Minibinder design against a bacterial PaaI family thioesterase

Target sequence: VSAEKCQLTLTVKDVHKQPYGLVHGGLNGVLIETACSLGANENVPENTFAVGIDLQVNHLRSVHDGSLTVIATPDHSGKTLQVWEAKIYNADHQLTSVGRCTLTNK

Starting binder sequence: EILIIARDYGKGTYEATAYRKDENGNWVEVKTLPAETEGSKSSSKPEERRFFFLFPPSESELELIMELMLELLKQAFQ

Modelled complex:
Amino acid sequence: VSAEKCQLTLTVKDVHKQPYGLVHGGLNGVLIETACSLGANENVPENTFAVGIDLQVNHLRSVHDGSLTVIATPDHSGKTLQVWEAKIYNADHQLTSVGRCTLTNK
Amino acid sequence: EILIIARDYGKGTYEATAYRKDENGNWVEVKTLPAETEGSKSSSKPEERRFFFLFPPSESELELIMELMLELLKQAFQ
């Protein structure tokens, strides 16, 4: 994780116990917001936190099992506001979701 | 609205606490993971990261989300 990129990998193991839970759209939103938040928090002073205030996600491909890779990059890193976008890829390197997160530095 | 605070106590010790806003506007703790901590006591403050979800998950999904966030946090610090 760095101020210019956050890349995270998740193994989808527990989600096949819940057939609609986090494997679909909900999981994509969590992954995107988390990756954007982690990256955005590397861009703030130690006494400041970036908190998500808006999230947009487009679900492009269903995910059942396997690994997911989330890659978040900044679009804007301001004093008060940050905008990050993120993409999720499956183990076959196919794009499964795209998203954008707006964060406020507090 | 759901606020999750992830705490890094150092040495691979992490904790996540989920809060939900009640009818009076107060944040009420609804879940903490892991359910059992090593009971580490520190006079220093842990490093905290806050995650605010505008589209809160169902209660059945909350535990999975908190475990996911803890795993991702461990990756971020390595």

Every structure and outcome here reflects a computed view of the interface, with nothing measured in a lab.

The first variant, E63→K in the binder's helix, ranks about the same as the start. Neither sequence is placed reliably on the target, so the charge reversal cannot be read from contacts. The start remains the best design so far.

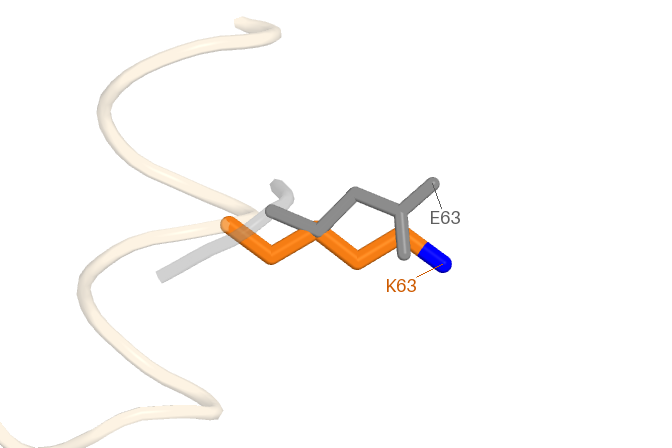
E63→K, with the old side chain gray and the new one orange; target residues, blue in these close-ups, are too distant to be drawn. Dashes in these pictures mark polar contacts in a single prediction; some don't hold up in repeat predictions, and the text doesn't count them.

F52→Y + L54→Y + P56→N + F77→Y is predicted to bind better and becomes the best design so far. A defined pose emerges. In the binder's fourth strand, Y52 rests against target V51 and makes a backbone hydrogen bond to target E33. Loop residue Y54 lies along target I53, D54 and L55, bonding to the backbone there, while N56 finds no lasting partner. At the helix end, Y77 meets target L38 and hydrogen-bonds to E42. Tyrosine offers both a ring and a hydroxyl, which may suit these partly polar surfaces, but no mutation is isolated.

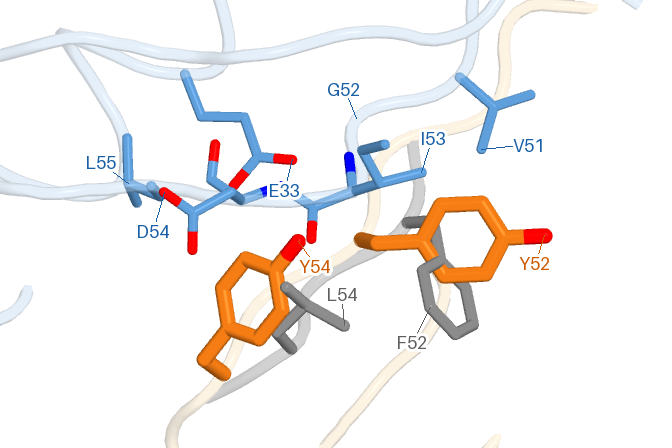
L54→Y and F52→Y beside target E33 and V51 through L55.

With R50→F + Y54→R + Q75→W, the design ranks worse, and the pose becomes uncertain. The binder had R50 against target F49, Y54 along the target strand, and Q75 against target L8 and T9, bonded to the T9 backbone. Disturbing any of these could be responsible.

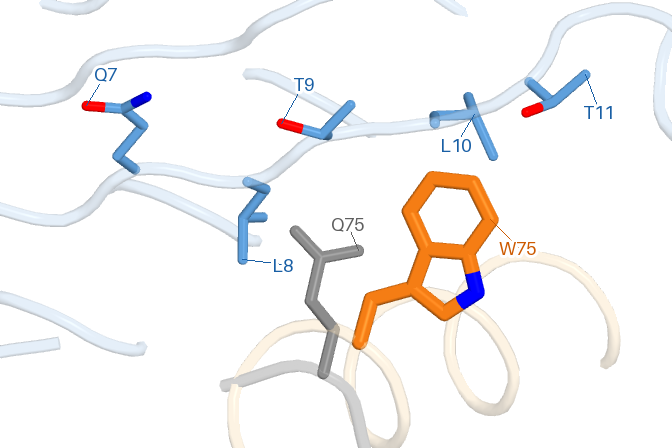
Q75→W near target Q7 through T11.

P46→K strengthens the modelled interaction and is carried forward. Neither residue at this loop position keeps a target contact, so the effect seems indirect, perhaps through a more flexible backbone. Binder R49 gains a salt bridge to target E42, F51 moves from target T34 and S37 toward N41, and Y52 replaces R50 against target F49.

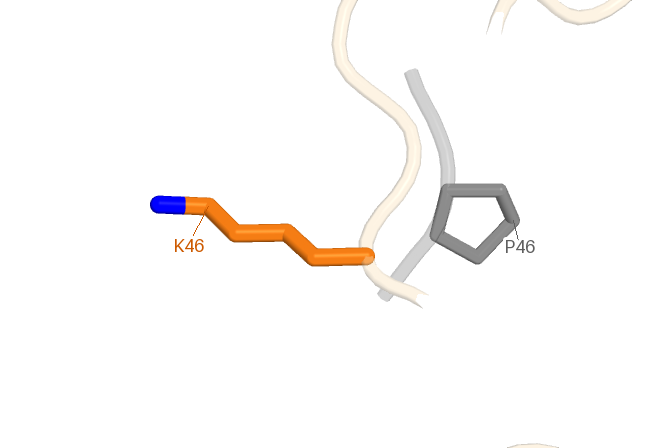
P46→K, with the old binder laid onto the new pose and no target residue close enough to draw.

F55→M alone is predicted to bind worse. The loop's phenylalanine lies against V30 and E33 on a target helix, whereas methionine holds no contact. Binder F53 and Y54 also lose their contacts with target S37 and V51, respectively. A broad, rigid ring probably seats this loop better than a flexible chain.

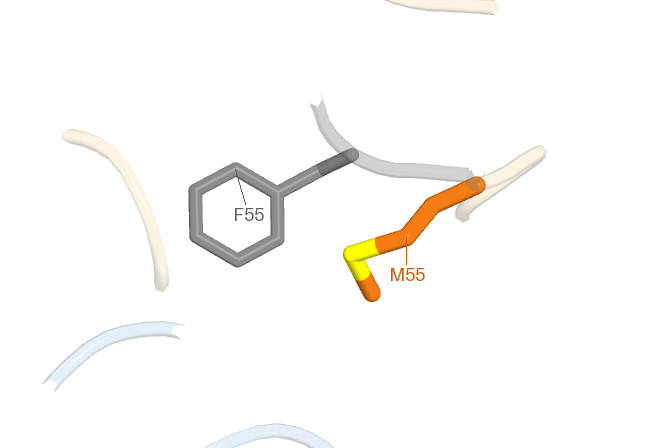
F55→M, with the old binder laid onto the new pose and no target residue within drawing range.

R50→L leaves the ranking essentially unchanged and is not kept. The arginine only grazes target F49, and leucine has no stable partner, suggesting that this strand side chain contributes little.

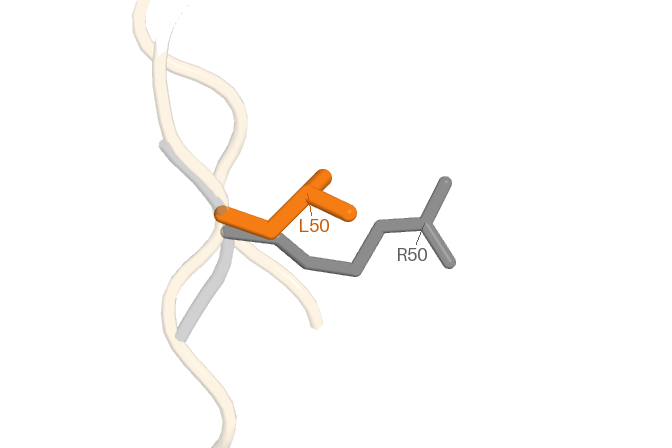
R50→L, with no target residue near enough to show.

The modelled interaction weakens with Y9→L + F55→L + Y77→F. Position 9, in the first strand, is off the interface. Binder L55 only brushes target V30, and F77 trades contact with target V1 for L38 while lacking the hydroxyl that bonded to E42. The change at 55 echoes the methionine result, though the lost bond may also count.

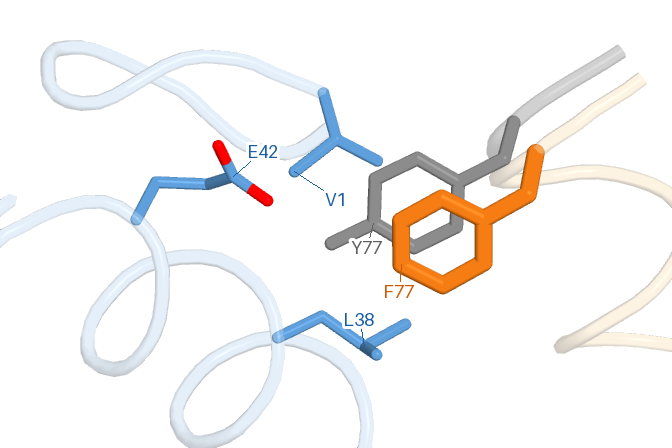
Y77→F beside target V1, L38 and E42.

F51→Y + F53→Y + E67→Y ranks worse. In the strand, residue 51 shifts from target L38 and N41 to S37 and L38. Residue 53 swaps its packing against target T34 and S37 for contact with E33 and a hydrogen bond to T34. Helix position 67 stays out of contact. The added hydroxyls may be awkward to bury against this target helix, even with a new bond.

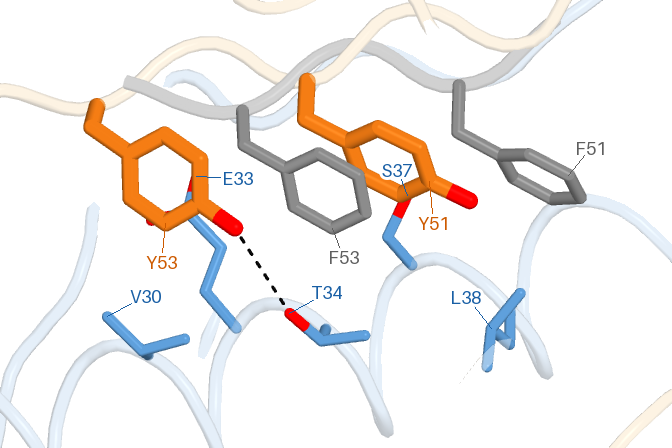
F53→Y and F51→Y near target V30, E33, T34, S37 and L38, with the old binder laid onto the new pose.

L64→I + L72→M + Y77→W, all in the helix, is predicted to bind worse. I64 keeps target V15 and exchanges L22 for H16 and Q18. M72 adds target L10 and A35 to the L8, L31 and T34 that leucine reached. W77, however, loses target V1 and the E42 bond, which may outweigh the wider packing.

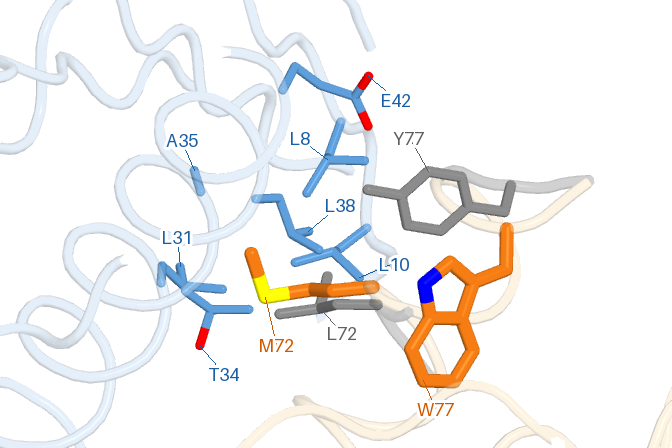
L72→M and Y77→W among target L8, L10, L31, T34, A35, L38 and E42.

F55→H + M69→T + Q75→H ranks far worse and yields no trustworthy pose. It replaces the ring against target V30 and E33 with a more polar one, shortens a helix residue that skimmed target V30 and T34, and removes the glutamine bonded to target T9. Their shares cannot be separated.

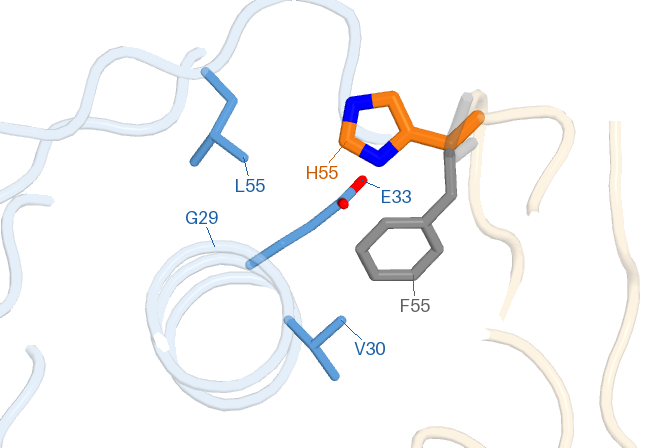
F55→H near target G29, V30, E33 and L55.

For E1→Q + T13→R + L68→I, the modelled interaction gets stronger, making this the best design so far. Positions 1 and 13 stay off the interface. Helix residue I68 retains target L10 and V30 and adds H16, while binder R49 gains a hydrogen bond to the target N41 backbone. The branched side chain may fit better, but the distant charge changes could contribute.

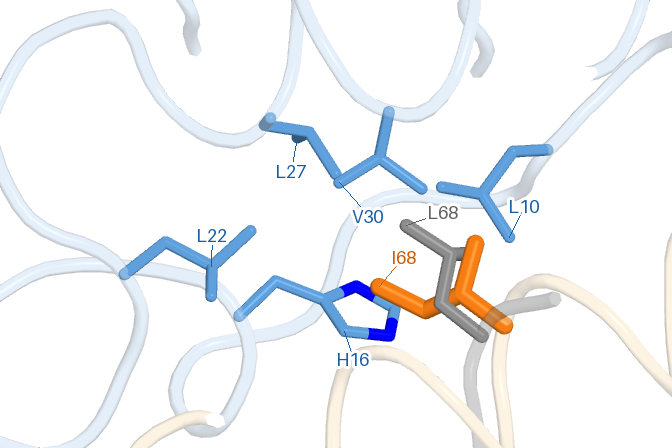
L68→I among target L10, H16, L22, L27 and V30.

A6→L + Y9→K + L64→W is predicted to bind better and is also kept. The first-strand positions do not contact the target. Leucine 64 touched target V15, H16, G21 and L22, whereas tryptophan settles against L27, and binder E61 and I65 let go of target L22. These contacts do not readily explain the gain.

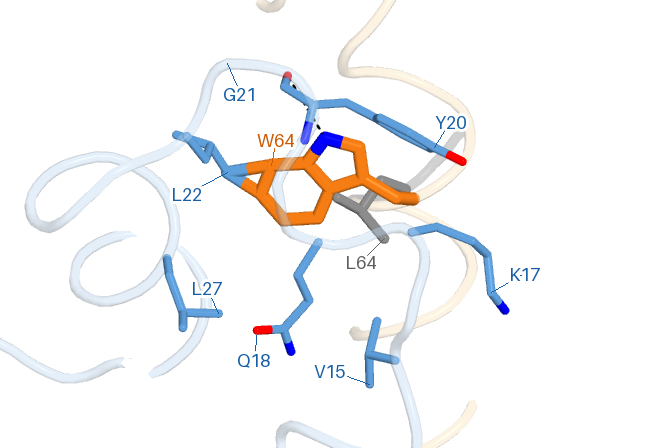
L64→W near target V15, Q18, G21, L22 and L27.

Y52→S + W64→M + A76→W + Y77→K ranks far worse. S52 only skims the target where tyrosine covered F49 and V51, M64 moves from target L27 to H16, and K77 loses target V1 and E42. W76 spreads over target V1, S2, C6, L8 and L38 and bonds to E42, yet that broad contact does not rescue the variant.

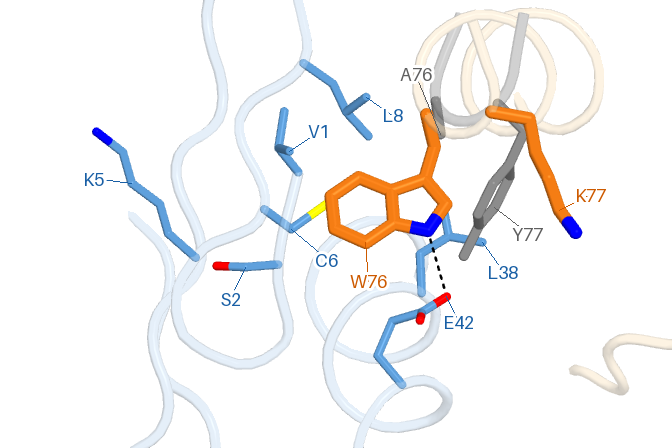
A76→W and Y77→K near target V1, S2, C6, L8, L38 and E42.

The modelled interaction becomes far weaker with Y52→W + F53→T + A76→V. W52 still covers target F49 and V51, and V76 still meets target V1. T53 just brushes target E33, where phenylalanine spanned E33, T34 and S37. Losing that ring is the likeliest cause, though it is not tested alone.

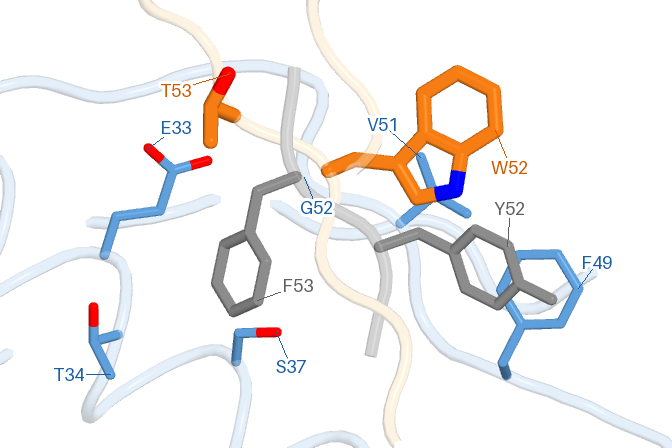
Y52→W and F53→T near target E33, T34, S37, F49, V51 and G52.

S60→A + L72→H + A76→I, all in the helix, ranks better and becomes the best design so far. A60, like the serine, makes no contact. H72 keeps target L8 and gives up L31 and T34 for a hydrogen bond to the T9 backbone, while I76 reaches target L38 in place of V1. The pose shifts: binder K45 forms a salt bridge with target E42, K46 bonds to target N47, and Y52 pairs backbone to backbone with target G52. The gain may come from this overall reseating.

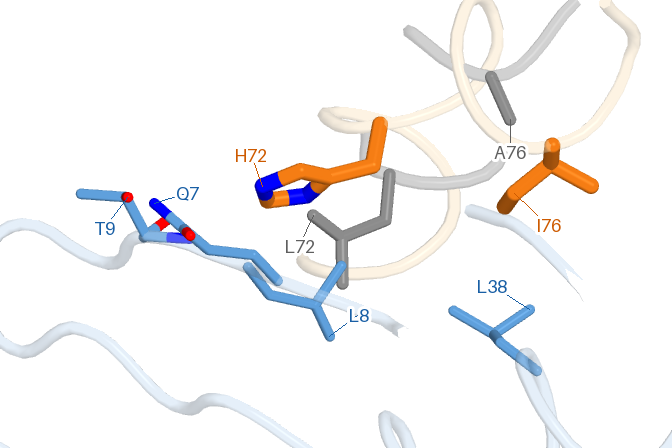
L72→H and A76→I near target Q7, L8, T9 and L38, with the old binder laid onto the new pose.

Y52→E + I65→T + I68→M is predicted to bind far worse, with no dependable pose. It puts a charge where tyrosine covered target F49 and V51, and alters the isoleucines against target V30 and L10. Disrupted hydrophobic packing at either site is a plausible reason.

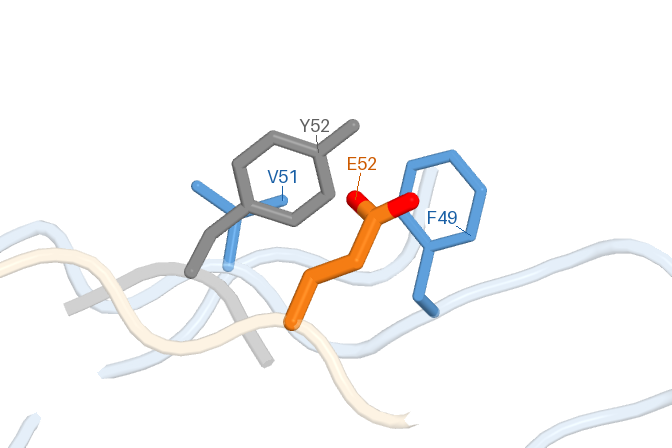
Y52→E beside target F49 and V51, with the variant laid onto the earlier design's pose.

F51→A + F55→M + I76→M also ranks far worse. A51 loses target L38 and N41 and merely grazes S37. M55 keeps target V30 and a backbone bond to E33 but no longer reaches target L55, and M76 leaves L38. Binder K45, K46 and R49 lose their links to target E42, N47 and N41, respectively.

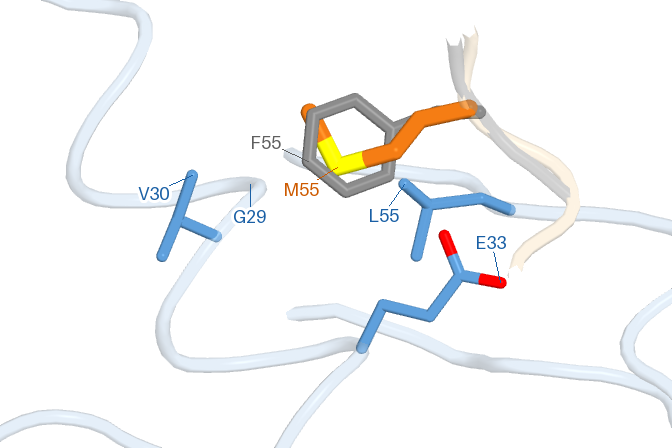
F55→M near target G29, V30, E33 and L55.

On its own, I76→A makes the modelled interaction far weaker. Alanine does not reach target L38, and the same links from binder K45, K46 and R49 disappear, although H72 moves onto L38. Earlier designs managed with alanine here, so isoleucine seems to be an anchor for the shifted pose in particular.

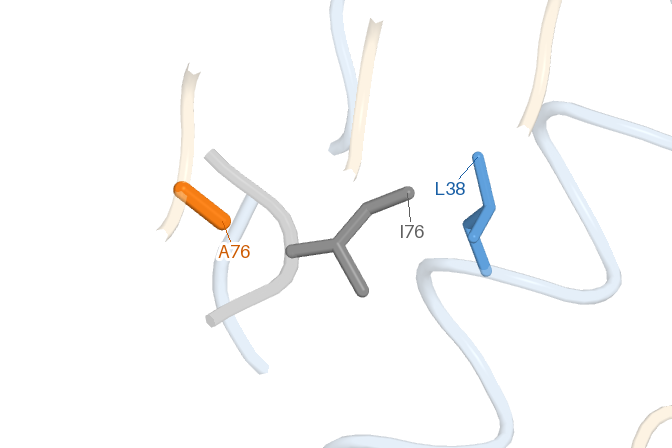
I76→A beside target L38.

The best design overall is the one completed by S60→A + L72→H + A76→I. It ranks far better than the start and has a confidently predicted interface.

Final binder sequence: QILIILRDKGKGRYEATAYRKDENGNWVEVKTLPAETEGSKSSSKKEERRFYFYFNPSEAELEWIMEIMLEHLKQIYQ

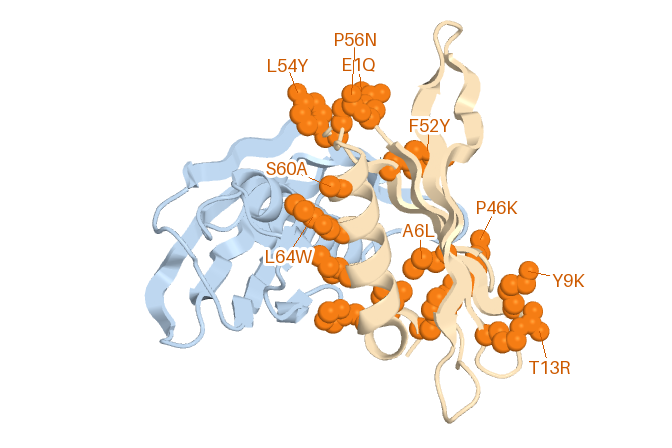
The final complex, with the target pale blue, the binder pale orange and side chains that differ from the start as orange spheres.

The predictions favor an aromatic run at binder positions 51 to 55. F51, F53 and F55 cover the target helix from V30 to N41, while Y52 and Y54 follow the target strand from F49 to L55, with backbone bonds to target G52 and E33. Along the binder helix, they favor tryptophan at 64 near target V15, H16, H24, L27 and V30, and isoleucines at 65, 68 and 76 against target V30, L10 and L38, respectively. Polar groups suit the edges: H72 and Q75 bond to the backbone near the target's N-terminus, K45 and R49 pair with target E42, and K46 reaches target N47.

Single mutations give the firmest support to F55, I76 and K46; the other preferences rest on grouped changes and modelled contacts. The predictions argue against replacing F55 or shrinking I76, and less directly against small or charged residues in the aromatic run and hydroxyls at 51 and 53. Extra contacts appear to offer little when they come at the cost of these anchors.